Designing a nanobody against the transcriptional antiterminator Rof

Target, Rof from sulfur-oxidizing symbionts (possibly one domain of the protein): MSNYKPVSCDLHSQYELYAMHKTPITIQLRGNTAPLEGIIRDIRIMDNAEFLILSGTSDDENFIRLDTIRQVTPTGDADV

Starting nanobody, numbered sequentially along the chain: QVQLQESGGGLVQAGESLRLSCAASGGTSSIEAMGWFRQAPGKEREFVASILVDTGNSYAMDFVKGRFTISRDNSKNTLYLQMNSLKPEDTAVYYCAASDLGVIGPSRSYYKYWGQGTQVTVSS

Computed backbone of the complex, before any changes:
């Protein structure tokens, strides 16, 4: 039985646009943790769940289950 | 707080197998992911594999090419690395790591807790 609940089509499409344009983004996860930054490489299904593939300052790819994400915004919205 | 203790390292000949264990204790309810890193002499610590605690999804680097299998026993809070067909280039200190983020993959900054390491030496 799958424990994963898919995110909305609008949200999925937004992530795909970020990936296509290589938009630098900041991810806030559910819970009280520090945000993550990088480029979305792809969205992939693994074992009945969807994962966002995030690439940071190296080309390393990390996998984040979509249902653990509170918010994704372009990093440019938070000027350095 | 969360403490990680590796075991199972040792000296073996090329082609042999080892199973590493990592026992997690303390505030383990906050752990969302666990993984293995390794560090050979004179090299940077590199990612081997990691696994999500709640779903068991895992990811491993290509250089282990199905030779290493990561697994976890949720009832014992114990992470394993089964290492088969070991090669001299697998010689390293192997570190257990844990994260409070539901993230698997190679970025060391996502892993908050680290063990002291266990030495694996593979002779030719």
């Amino acid at each position: 039985m799958s424990n994963y609940k898919p995110v909305s089509c609008d949200l999925h499409s937004q992530y795909e646009l970020y990936a296509m344009h290589k938009t630098p983004i900041t991810i806030q996860l559910r819970g009280n943790t520090a945000p993550l930054e990088g480029i979305i490489r792809d969205i992939r299904i693994m074992d009945n769940a969807e994962f966002l593939i995030l690439s940071g300052t190296s080309d390393d790819e990390n996998f984040i289950r979509l249902d653990t994400i509170r918010q994704v915004t372009p990093t440019g919205d938070a000027d350095v | 707080q969360v403490q990680l203790q590796e075991s199972g390292g040792g000296l073996v000949q090329a082609g042999e197998s080892l199973r590493l264990s990592c026992a997690a204790s303390g505030g383990t309810s906050s752990i969302e992911a666990m993984g293995w890193f390794r560090q050979a002499p004179g090299k940077e610590r590199e990612f081997v594999a990691s696994i999500l605690v709640d779903t068991g999804n895992s990811y491993a680097m290509d250089f282990v090419k199905g030779r290493f299998t990561i697994s976890r026993d949720n009832s014992k809070n114990t992470l394993y690395l089964q290492m088969n067909s070991l090669k001299p280039e697998d010689t390293a200190v192997y570190y257990c790591a844990a994260s409070d983020l539901g993230v698997i993959g190679p970025s060391r900054s996502y892993y908050k807790y680290w063990g002291q390491g266990t030495q694996v030496t593979v002779s030719s």

Every structure and binding outcome here is predicted by computation, and none is measured.

1. The variant L101->F + Y110->F has far lower predicted affinity than the starting design. Before these CDR3 swaps, the binder's L101 rests against target L29 and T33, and its Y110 against target L36 and N62. Afterward, the binder cannot be placed on the target with confidence. One swap adds a bulky, rigid ring and the other removes a hydroxyl, but this pair alone cannot show which matters. The starting sequence remains the working design.

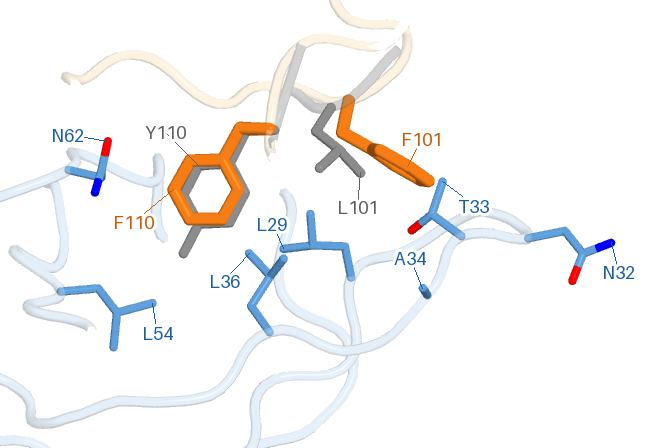
L101->F + Y110->F laid onto the earlier pose near target L29, T33, L36 and N62, with old side chains in gray, new ones in orange and target residues in blue. Throughout, dashed lines are the polar contacts of just the one model drawn; only those that persist from model to model count as bonds in the text.

2. G102->P is predicted to bind more tightly than the working design. The binder's glycine, in CDR3, only grazes target F63, I64 and R65. Proline gives the position a nonpolar ring, which settles against L29 on a target strand and T68 in a target helix. Proline also restricts the backbone, so the gain plausibly combines new packing with a loop that has less freedom to lose on binding. P102 joins the working design.

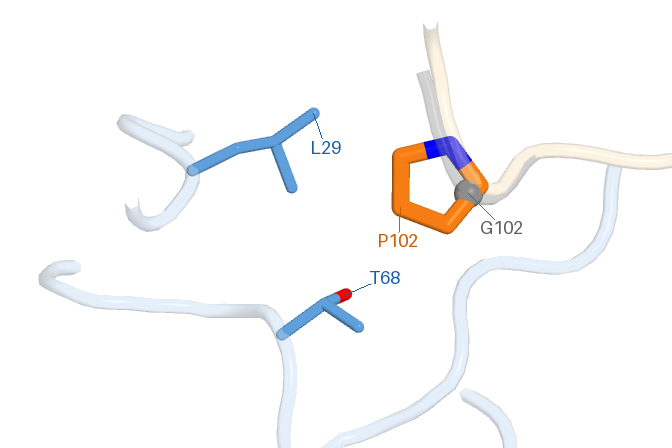
G102->P with target L29 and T68.

3. With D54->E + S107->I in place, the binder is expected to fall far short of the working design. Its D54, in CDR2, has no consistent partner on the target, while its S107, in CDR3, hydrogen-bonds to target N62 through both backbone and side chain. The variant has no reliable bound structure. Isoleucine cannot replace serine's hydroxyl and brings a branched, oily group to a polar patch, although the longer acid at 54 may also be responsible. Both swaps are dropped.

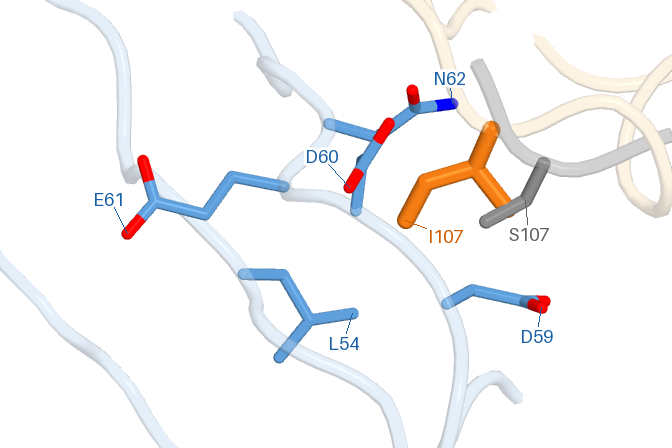
S107->I with target D60, E61 and N62.

4. The predicted effect of S107->R on binding is about nil. The binder keeps its backbone hydrogen bond to target N62 and trades the one from the serine side chain for a salt bridge to target D60. Elsewhere, binder T55 gains a hydrogen bond to target R65. The gains and the loss seem to cancel, which suggests that the hydroxyl is dispensable when another polar contact replaces it. The working design keeps S107.

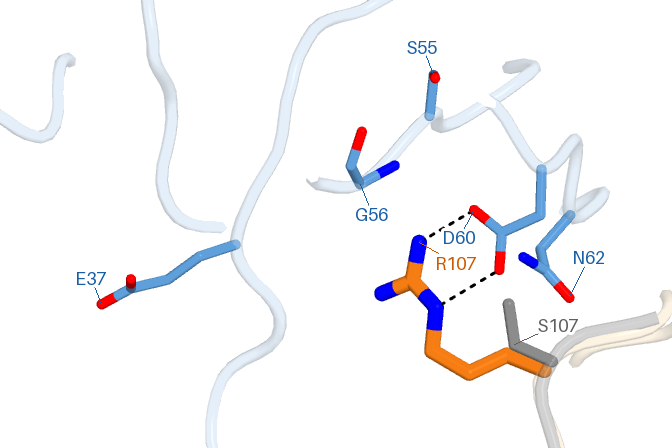
S107->R with target D60 and N62.

5. The variant G105->Y has far lower computed affinity than the working design. The binder's G105 lies in CDR3, just brushing target E61 and N62, and with tyrosine there no dependable complex emerges. A residue that makes little contact can still matter: glycine may allow a close approach, or a backbone bend, that a large ring prevents. The swap is not kept.

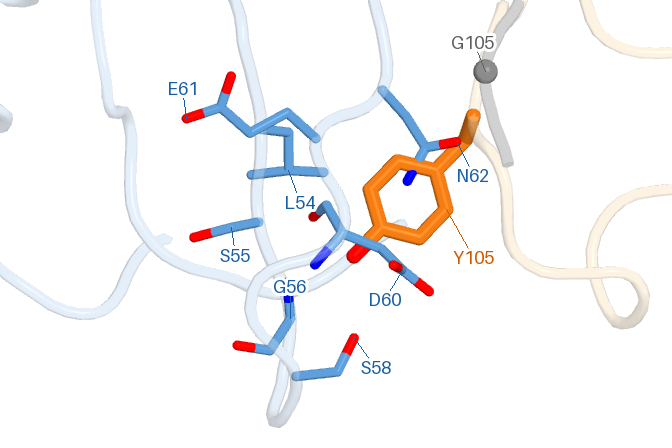
G105->Y laid onto the earlier pose near target D60, E61 and N62.

6. Y110->F is probably indistinguishable from the working design in binding. The binder's phenylalanine lies against target L36 and N62 just as the tyrosine does, so the ring appears to do the work without the hydroxyl. This makes L101->F the likelier cause of the loss in variant 1, although that variant lacked P102. The working design keeps Y110.

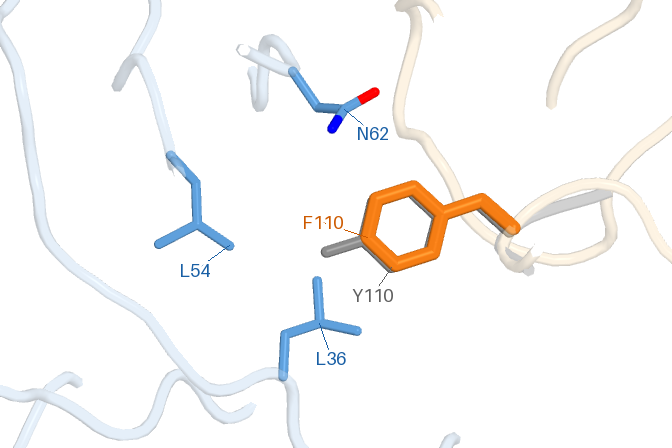
Y110->F with target L36, L54 and N62.

7. With G105->H in place, the binder is predicted to do far worse than the working design. Glycine's light contact with target E61 and N62 again gives way to an uncertain placement of the whole binder. Histidine is smaller and more polar than tyrosine, yet it fares similarly, so its ring may still be too much for this spot. G105 stays.

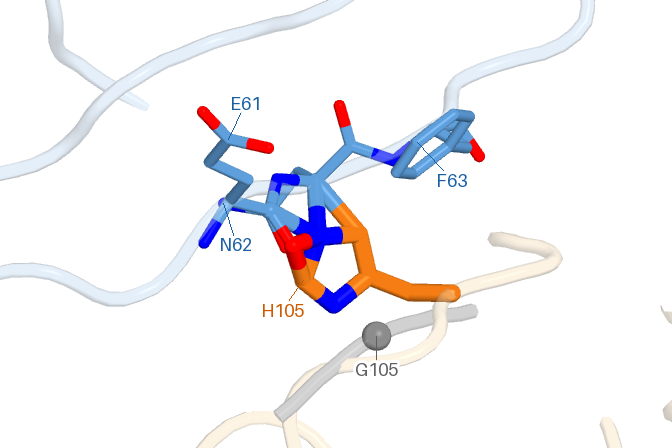
G105->H with target E61, N62 and F63.

8. The modelled effect of G105->K on binding is strongly unfavorable. A flexible, positive side chain might seem to suit the neighboring target E61, but no credible bound arrangement is found. Three chemically different replacements now give the same result, which points to a need for glycine's small size or backbone freedom. The working design is unchanged.

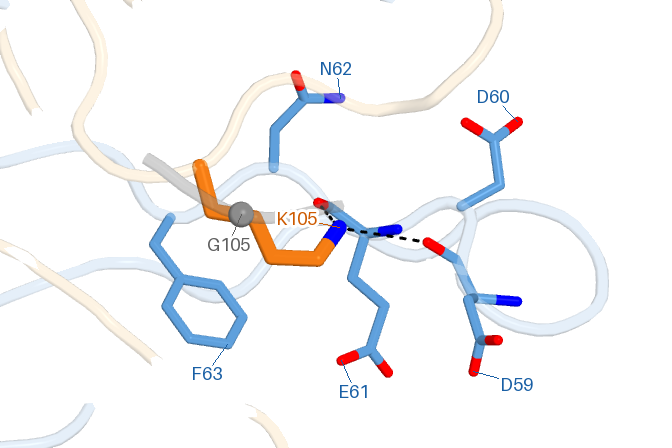
G105->K with target D60, E61, N62 and F63.

9. The variant P106->R has lower predicted affinity than the working design. The binder's proline, in CDR3, sits against target D60. Arginine instead lies along target E61, forms a salt bridge with it and makes a backbone hydrogen bond to target N62, while binder S107 loses a hydrogen bond to that same N62. The new contacts look attractive, but an exposed salt bridge often yields little, and here it may not repay the loss of proline's rigidity and the disturbance next door. P106 is retained.

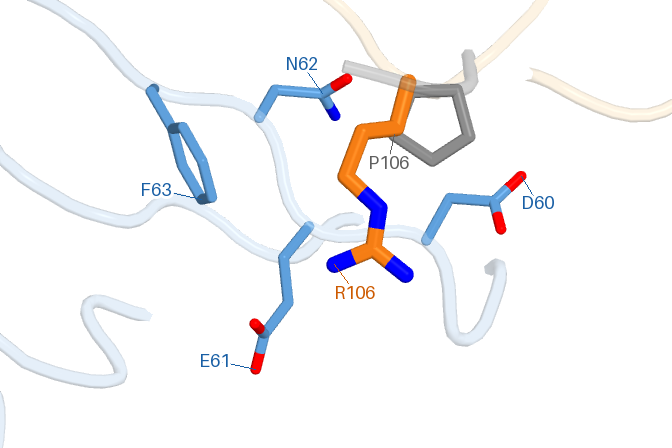
P106->R with target D60, E61 and N62.

10. Y59->R + L101->G is predicted to bind far more loosely than the working design. The binder's Y59, in CDR2, leans on target F63, and its L101 at this stage touches target T33 and L36. After the swaps, the position of the binder is unresolved. One puts a charge where two aromatic rings met, and the other removes a nonpolar side chain entirely. Either could account for the loss, and neither is kept.

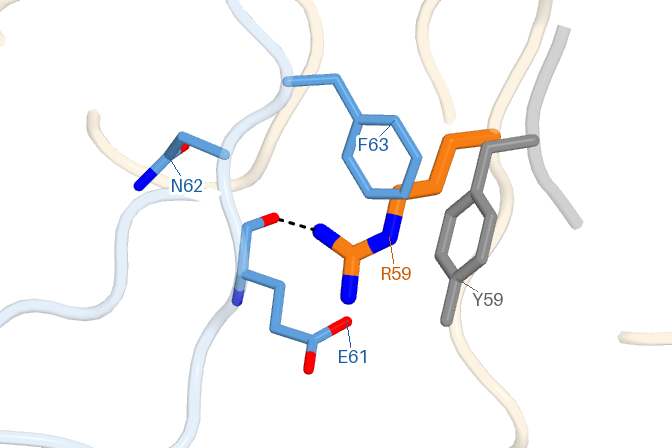
Y59->R with target E61, N62 and F63.

11. With D54->E + I104->D in place, the binder is expected to trail the working design by a wide margin. Binder D54 has no regular target contact, whereas I104, in CDR3, both packs against target F63 and pairs with it through a backbone-to-backbone hydrogen bond. The variant gives no trustworthy complex. Pressing a carboxylate against an aromatic ring is a plausible cause, since the charge would shed water without gaining a partner. However, D54->E appears in variant 3 as well and cannot be cleared. Both swaps are set aside.

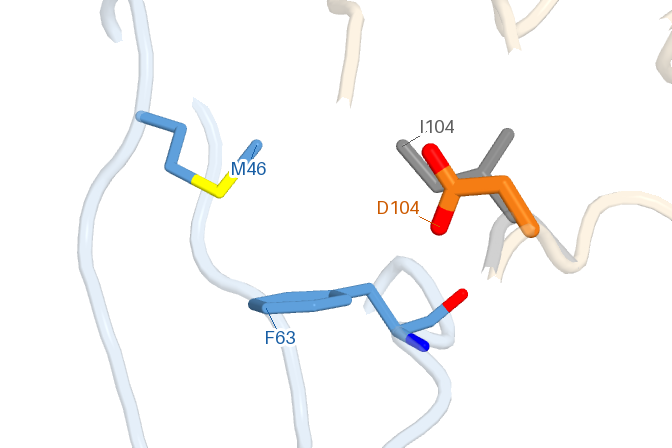
I104->D laid onto the earlier pose near target M46 and F63.

12. The predicted effect of N57->T on binding is favorable. The binder's asparagine, in CDR2, hydrogen-bonds to target D47 and touches target F51. Threonine keeps both interactions and adds packing against target M46 and D47, although binder T55 slips away from target R65. With a hydroxyl and a methyl on one carbon, threonine seems well matched to a patch where an acid lies beside nonpolar side chains. T57 joins P102 in the working design.

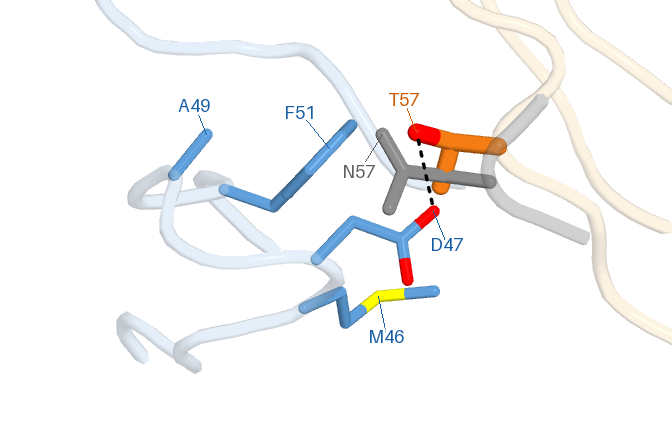
N57->T with target M46, D47 and F51.

13. The variant T55->E + P102->S has lower computed affinity than the working design. Binder T55, in CDR2, only skims target S2 and R65. Glutamate forms a salt bridge with R65 but also comes close to the like charge of target D47. In CDR3, serine keeps the proline's contact with target T68 and loses the one with target L29. Repulsion, reduced packing or a looser loop could each contribute, and the pair does not separate them. T55 and P102 stay.

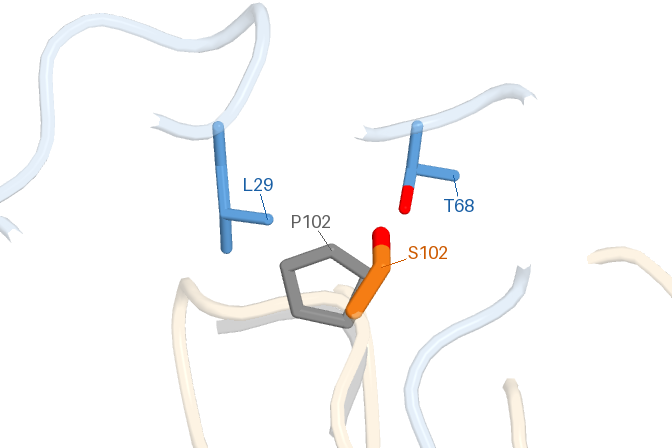
P102->S with target L29 and T68.

14. Y59->F probably binds about as well as the working design. Either of the binder's rings rests on target F63, and removing the hydroxyl changes no contact. As at binder position 110, the aromatic surface appears to be the useful part. The working design keeps Y59.

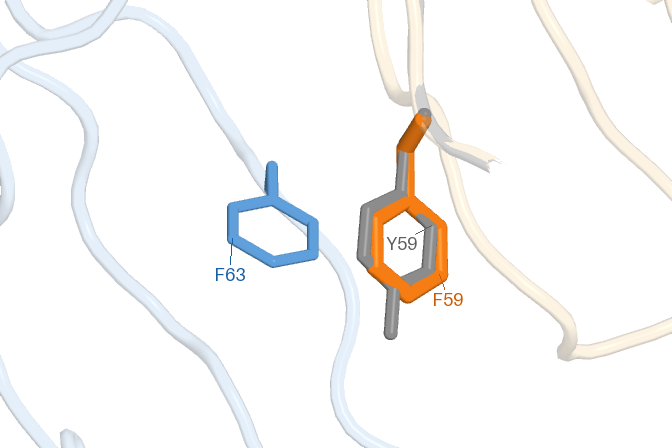
Y59->F with target F63.

15. With T57->S in place, the binder is predicted to underperform the working design. Serine preserves the hydrogen bond to target D47 but loses the packing against target M46, D47 and F51. Because the two side chains differ only by a methyl group, this is a clean comparison. Asparagine, serine and threonine all bond to D47, so threonine's advantage most likely lies in its packing. T57 is retained.

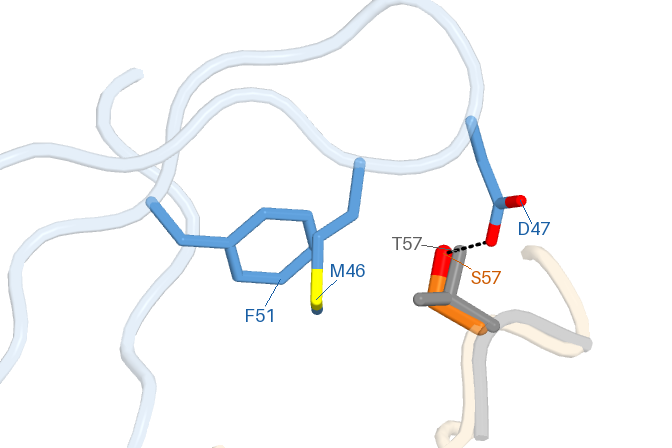
T57->S with target M46, D47 and F51.

16. The modelled effect of D100->P + S107->R on binding is favorable relative to the working design. At binder position 100, in CDR3, aspartate and proline alike hardly reach target T33. R107 again exchanges serine's side-chain hydrogen bond for a salt bridge to target D60, while keeping the backbone bond to target N62. Since S107->R alone makes little difference in variant 4, the contacts do not readily explain the gain. Proline may stiffen the loop, or losing a negative charge may help near an acidic surface, but D100->P is not tested alone. Both swaps are carried forward.

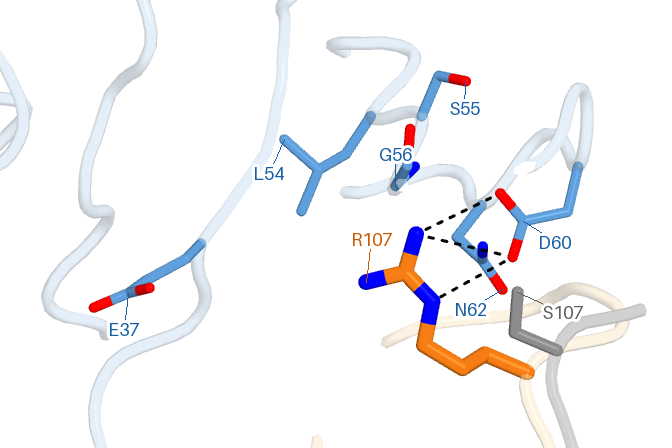
S107->R with target E37, D60 and N62.

The best design overall is variant 16, which carries N57->T + D100->P + G102->P + S107->R. It is predicted to bind far better than the starting design, and its interface is modelled with confidence. In that model, binder D54 also forms a salt bridge with target R65.

Final sequence: QVQLQESGGGLVQAGESLRLSCAASGGTSSIEAMGWFRQAPGKEREFVASILVDTGTSYAMDFVKGRFTISRDNSKNTLYLQMNSLKPEDTAVYYCAASPLPVIGPRRSYYKYWGQGTQVTVSS

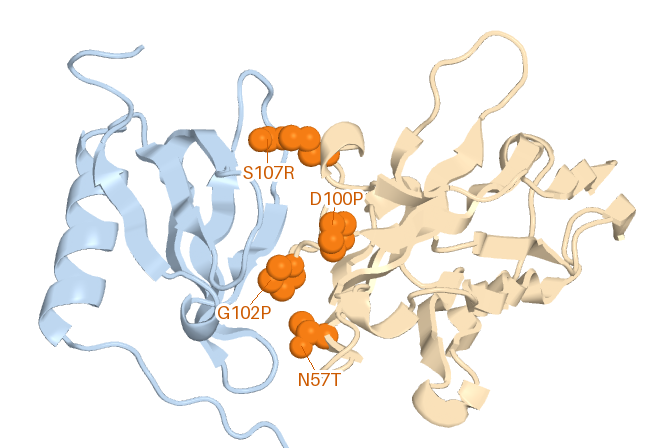
The whole final complex, with the target in pale blue, the binder in pale orange and side chains that differ from the start as orange spheres.

The predictions favor a binder whose CDR3 follows the target strand from N62 to I64, with V103 against N62 and I64, and I104 pairing with the backbone of F63 and covering its ring. Around that core, they favor proline at binder position 102 against target L29 and T68, glycine at 105, proline at 106 against target D60, and an aromatic ring at 110 against target L36 and N62. Binder position 107 accepts serine bonded to target N62 or arginine reaching target D60, and proline at 100 has support only alongside that arginine. In CDR2, the favored arrangement has threonine at 57 against target M46, D47 and F51, with L52 also on F51 and tyrosine or phenylalanine at 59 on target F63.

The predictions argue most clearly against large side chains at binder position 105, arginine at 106 and trimming threonine to serine at 57. On the weaker evidence of paired swaps, they also discourage phenylalanine or glycine at 101, charges facing target F63, isoleucine at 107, serine at 102 and glutamate at 54 or 55. Overall, they reward compact packing and a well-shaped CDR3 more consistently than added salt bridges.